Shaping a nanobody against phosphoglycolate phosphatase

The target is phosphoglycolate phosphatase from a Leptospiraceae bacterium, and the binder is a 119-residue nanobody. Every structure and binding change here is a computational prediction, not a measurement.

Target sequence: MDKIRLLAFDVDGTLFSTENIIAGTYQSAIRRFSESSGENILVPSKEAIINEIGKPVKTIFRNLLPDISEEERDIISRSVLHILCEKIENGEGHYYEGIQETIEGLNQAGFIICAASNGRYPYIESVLKTAGVFSYFDSLVTLDYEKIHQKGEILNVYKQEYRLTSKEILMIGDRASDREAADFAETYFLYCEYGHANPGEVTRYDWKVDSLLGMLGLFGLR

Starting nanobody: QVQLVESGGGLVQAGGSLRLSCAASGYLFFLYNMGWYRQAPGKERELVAGIEGGSEETYYADSVKGRFTISRDNAKNTVYLQMNSLKPEDTAVYYCAAQFGKRGSFDYWGQGTQVTVSS

Residues are numbered sequentially along each chain, not by an antibody scheme. The nanobody's CDR1 loop lies against target V141, Y145, K147, V157 and E161. CDR2 contributes a salt bridge to target K129. CDR3 rests F100 among target V157, Y158, E161 and Y162, while its K102 and R103 hydrogen-bond around target D138. Each candidate is compared with its parent, the best design so far.

Candidate 1. What does L to Y at position 28 do, where the CDR1 leucine rests against target V157? Result: The modelled interface improves, and this becomes the parent. Y28 touches target I148 as well as V157, so the longer aromatic side chain probably covers more hydrophobic surface.

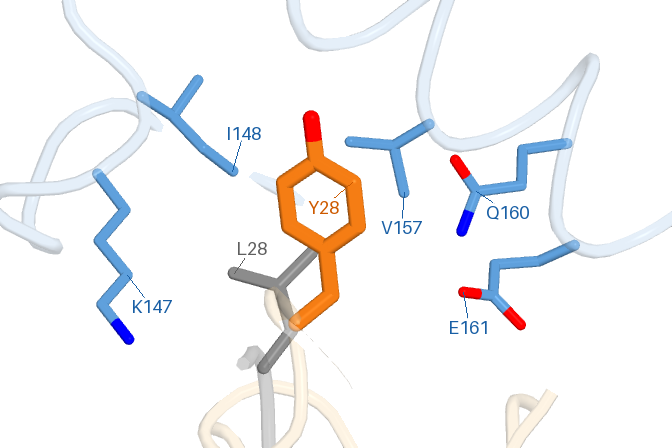
L to Y at position 28 near target I148 and V157, with the old side chain gray, the new one orange and target residues blue. In every panel, a dashed line is a polar contact in that particular model; the text follows the consensus of the predictions, so the two can differ.

Candidate 2. What about Y to Q at position 28 with G to V at position 101? The tyrosine spans target I148 and V157, and the CDR3 glycine grazes target D138, S139 and Y162. Result: Computed binding falls sharply. The complex cannot be placed reliably, so lost hydrophobic cover and crowding by valine are only possible causes.

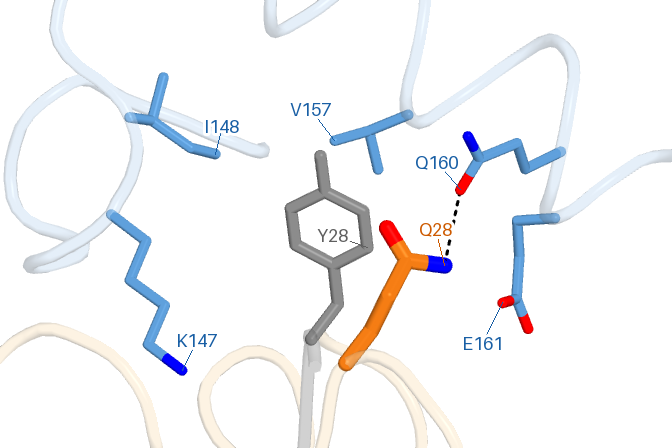
Y to Q at position 28, with target K147, I148 and V157.

Candidate 3. How does CDR3 take F to L at position 100 and K to R at position 102? F100 contacts target V157, Y158, E161 and Y162, while K102 hydrogen-bonds to the target backbone at F134, F137 and D138. Result: The modelled interface deteriorates badly. L100 keeps only E161, R102 loses the bonds to F134 and F137, and binder Y28 leaves target I148. Either mutation could be responsible.

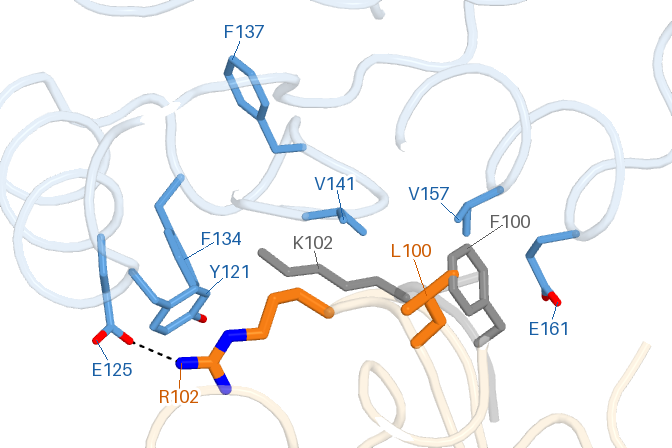
F to L at position 100 and K to R at position 102, with target F134, F137, V157 and E161.

Candidate 4. And F to L at position 100 alone, replacing the ring that meets target V157, Y158, E161 and Y162? Result: Computed binding goes down, though less than with the pair. L100 reaches E161 and Y162 but misses V157 and Y158, and binder R103 loses a hydrogen bond to target D138. Leucine seems too small for this site.

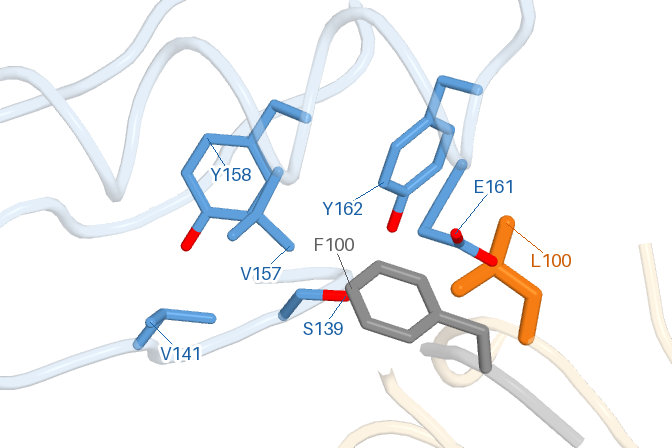
F to L at position 100, with target V157, Y158, E161 and Y162.

Candidate 5. What follows from Y to F at position 27 and Y to W at position 28? Y27 lies against target K147 and hydrogen-bonds to it through its own backbone, while Y28 covers target I148 and V157. Result: There is a steep drop in computed binding. F27 has no lasting contact, W28 merely brushes target E161, and binder R103 shifts from target D138 to E161. Keeping both residues aromatic apparently does not preserve the fit.

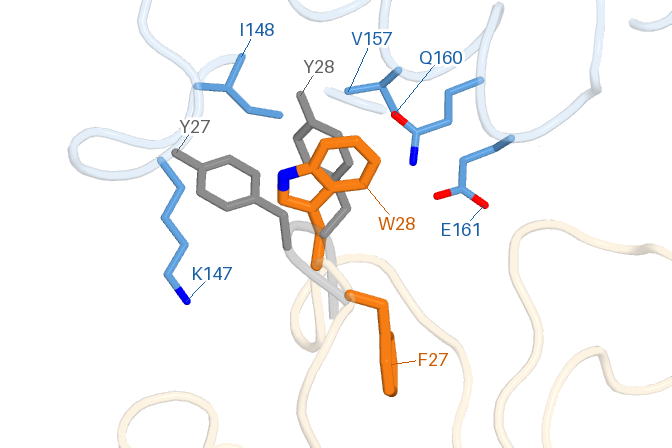
Y to F at position 27 and Y to W at position 28, with target K147, I148, V157 and E161.

Candidate 6. What happens with Y to N at position 27 and Y to G at position 32? These CDR1 tyrosines touch and hydrogen-bond to target K147 and E161, respectively. Result: The modelled interface deteriorates severely, with no dependable placement of the binder. Removing both rings may leave CDR1 poorly supported, but their roles cannot be separated.

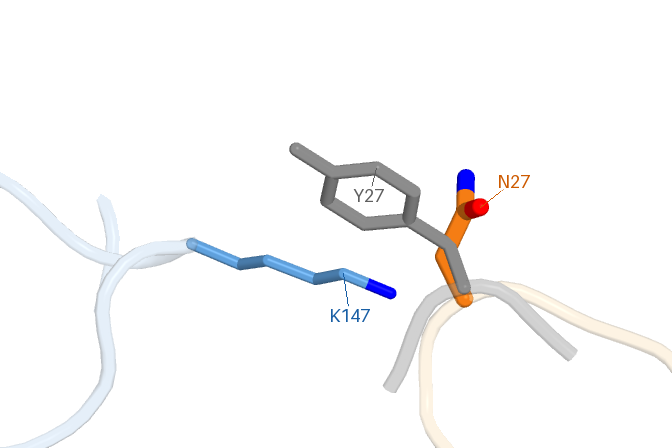
Y to N at position 27 near target K147, with the variant laid onto the earlier design's pose.

Candidate 7. How about K to R at position 102 with G to Q at position 104? K102 bonds to the target backbone at F134, F137 and D138, while G104 has no regular partner. Result: Computed binding goes up, and both mutations enter the parent. R102 retains those bonds, Q104 touches and hydrogen-bonds to target D138, and binder R103 gains bonds to target N107 and the S135 backbone. The richer polar network is a plausible reason, though neither mutation earns individual credit.

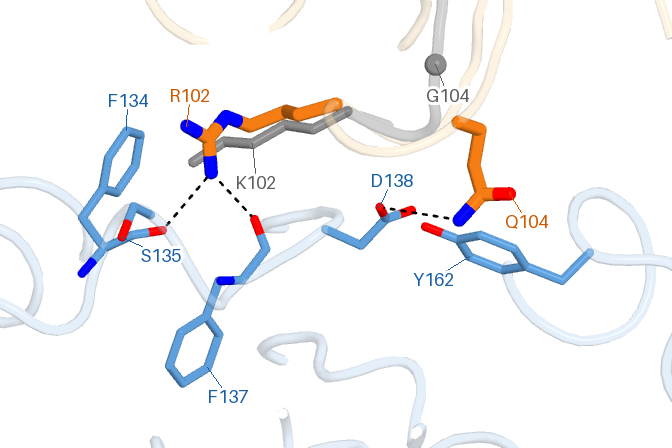
K to R at position 102 and G to Q at position 104, with target F134, S135, F137 and D138.

Candidate 8. What comes of L to F at position 31 and S to Y at position 55? L31 sits on target V141, and S55 in CDR2 skims target Y121 and E125. Result: Computed binding goes down a long way. F31 adds target Y145 and I148, and Y55 meets target P122 and E125. However, binder F30 loses target K147 and I148, and binder Q1 loses its bond to the target Q160 backbone. The larger rings may displace existing contacts.

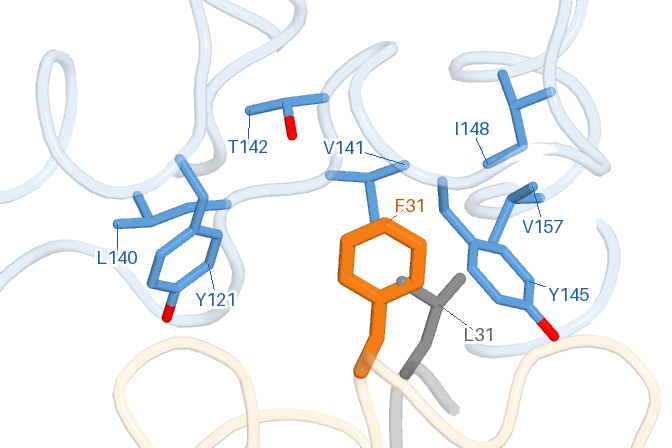
L to F at position 31, with target V141, Y145 and I148.

Candidate 9. What does L to F at position 31 do by itself, where leucine touches target V141? Result: The modelled interface deteriorates, less severely than with the pair. F31 makes the same contacts, and binder F30 and Q1 suffer the same losses. Phenylalanine likely competes with its neighbour for target I148, and the comparison suggests that Y55 adds a cost of its own.

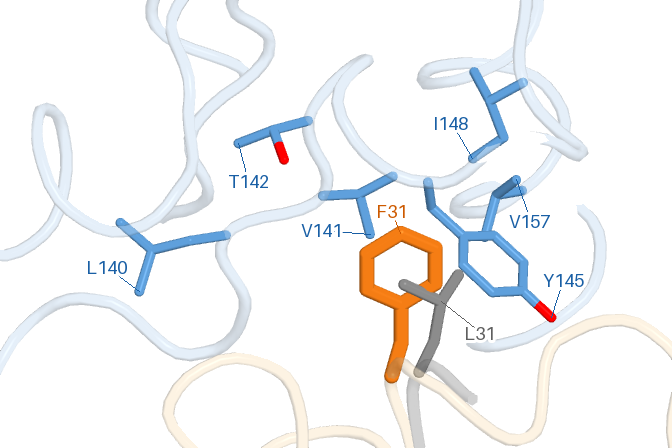
L to F at position 31, with target L140, V141, Y145 and I148.

Candidate 10. What about G to S at position 53 in CDR2 and S to P at position 105 in CDR3, where neither residue consistently touches the target? Result: The modelled interface improves, and the pair is carried forward. S53 just grazes target Y121, P105 makes no lasting contact, and binder Q1 loses its bond to target Q160. The contacts do not explain the gain, although both substitutions could stiffen their loops.

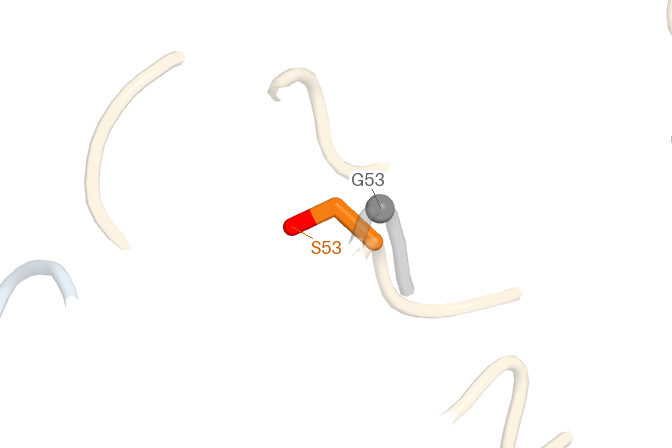
G to S at position 53, with no target residue close enough to be drawn.

Candidate 11. How does the design respond to Y to W at both positions 32 and 108? Binder Y32 leans on and hydrogen-bonds to target E161, while binder Y108 lightly touches target E161 and R163. Result: Down goes computed binding. W32 keeps the hydrogen bond but not the close fit, W108 only brushes R163, and binder Q1 loses its bonds to E161 and R163. The bulkier rings may disturb this corner.

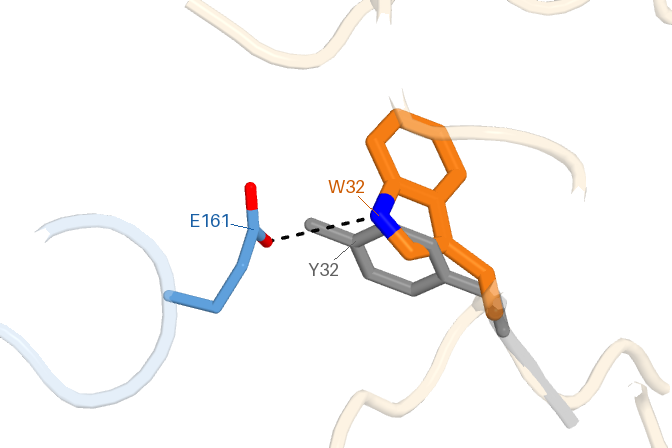
Y to W at position 32, with target E161.

Candidate 12. What happens with Y to R at position 28, where tyrosine bridges target I148 and V157? Result: The modelled interface deteriorates greatly. R28 keeps only V157, binder Y27 loses its bond to target K147, and binder Q1 releases target E161 and R163. A flexible positive side chain probably suits this hydrophobic patch poorly, especially with K147 nearby.

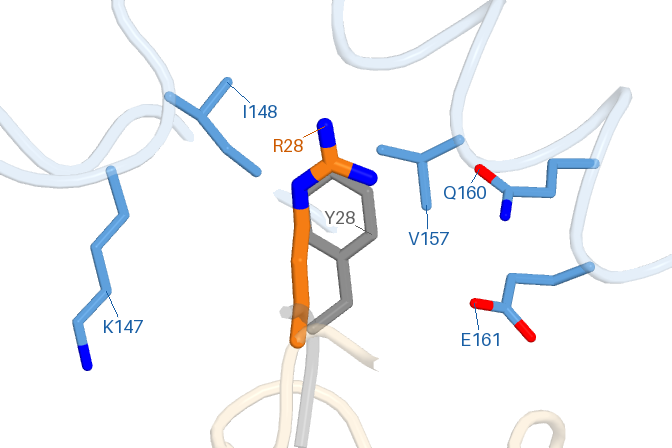
Y to R at position 28, with target K147, I148 and V157.

Candidate 13. What follows from E to R at position 57 and Q to A at position 104? E57 forms a salt bridge with target K129 but sits near the like-charged target E125. Q104 bonds to target D138 and touches target Y162. Result: Computed binding declines. R57 pairs with E125 but now faces K129, trading one repulsion for another, and A104 scarcely reaches D138. Losing the glutamine's contacts may matter, but the charge reversal could too.

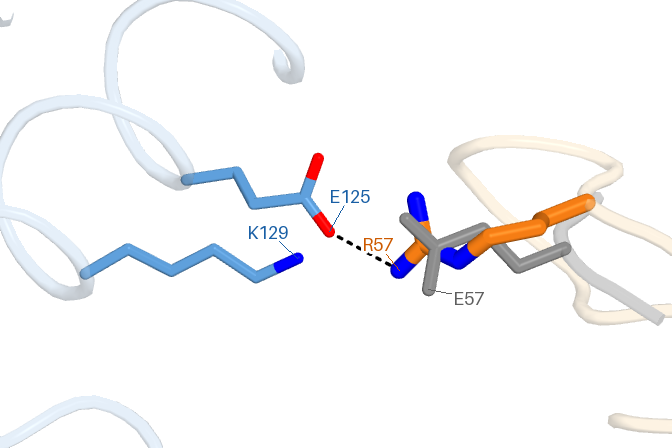
E to R at position 57, with target E125 and K129.

Candidate 14. How does CDR1 take Y to E at position 28 and F to S at position 30? Y28 covers target I148 and V157, and F30 lies against target D144, K147 and I148. Result: A large fall in computed binding follows. E28 gains a salt bridge to K147 and a hydrogen bond to target Y145, which S30 only grazes. Binder Q1 and Y27 lose their hydrogen bonds. The new polar contacts seemingly cannot replace the rings' hydrophobic cover.

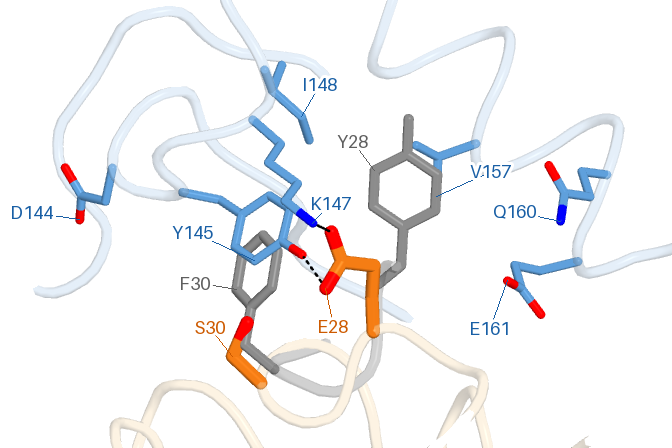
Y to E at position 28 and F to S at position 30, with target Y145, K147, I148 and V157.

Candidate 15. What about E to Q at position 57 with R to M at position 102? E57 pairs with target K129, and the R102 side chain bonds to the target backbone at F134 and S135. Result: The modelled interface deteriorates. Q57 has no persistent partner. M102 still touches target F134 and keeps its backbone bond to target D138, but cannot make arginine's side-chain hydrogen bonds. Either loss could explain the decline.

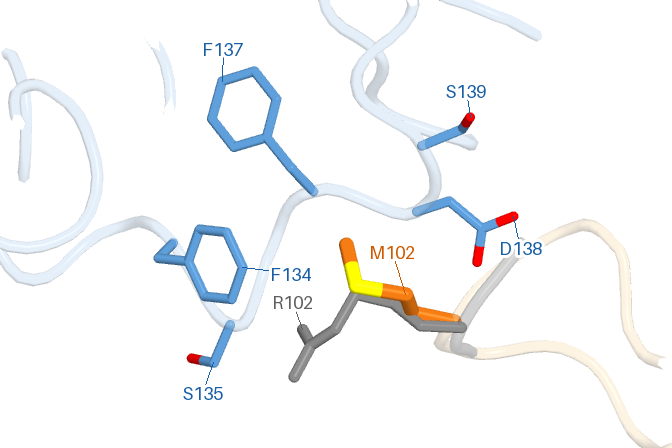
R to M at position 102, with target F134, S135, F137 and D138.

The best design overall is candidate 10, with a confidently modelled interface and computed binding far above the start. It carries L to Y at position 28, G to S at 53, K to R at 102, G to Q at 104 and S to P at 105.

Final nanobody: QVQLVESGGGLVQAGGSLRLSCAASGYYFFLYNMGWYRQAPGKERELVAGIESGSEETYYADSVKGRFTISRDNAKNTVYLQMNSLKPEDTAVYYCAAQFGRRQPFDYWGQGTQVTVSS

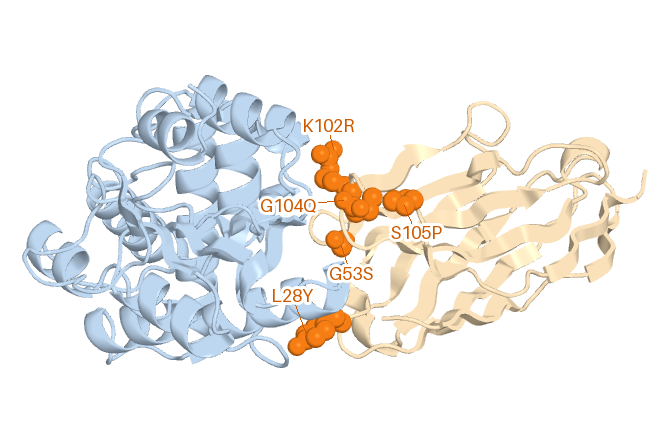
The final complex, with the target pale blue, the binder pale orange and side chains that differ from the start as orange spheres.

So what does this target want? The predictions favor well-fitted hydrophobic side chains: tyrosine at binder position 28 across target I148 and V157, phenylalanine at 100 against target V157, Y158 and Y162, and leucine at 31 on target V141. They also support keeping binder Y27, F30 and Y32, although these were only changed in pairs.

Around target F134 to D138, the predictions favor hydrogen-bond donors, with arginine at binder positions 102 and 103 and glutamine at 104. With less certainty, they favor glutamate at 57 facing target K129, and S53 together with P105. They argue against a charge at 28, shrinking 100 to leucine, adding bulk at 31 or 55, and gaining new contacts at the expense of those CDR1 already makes.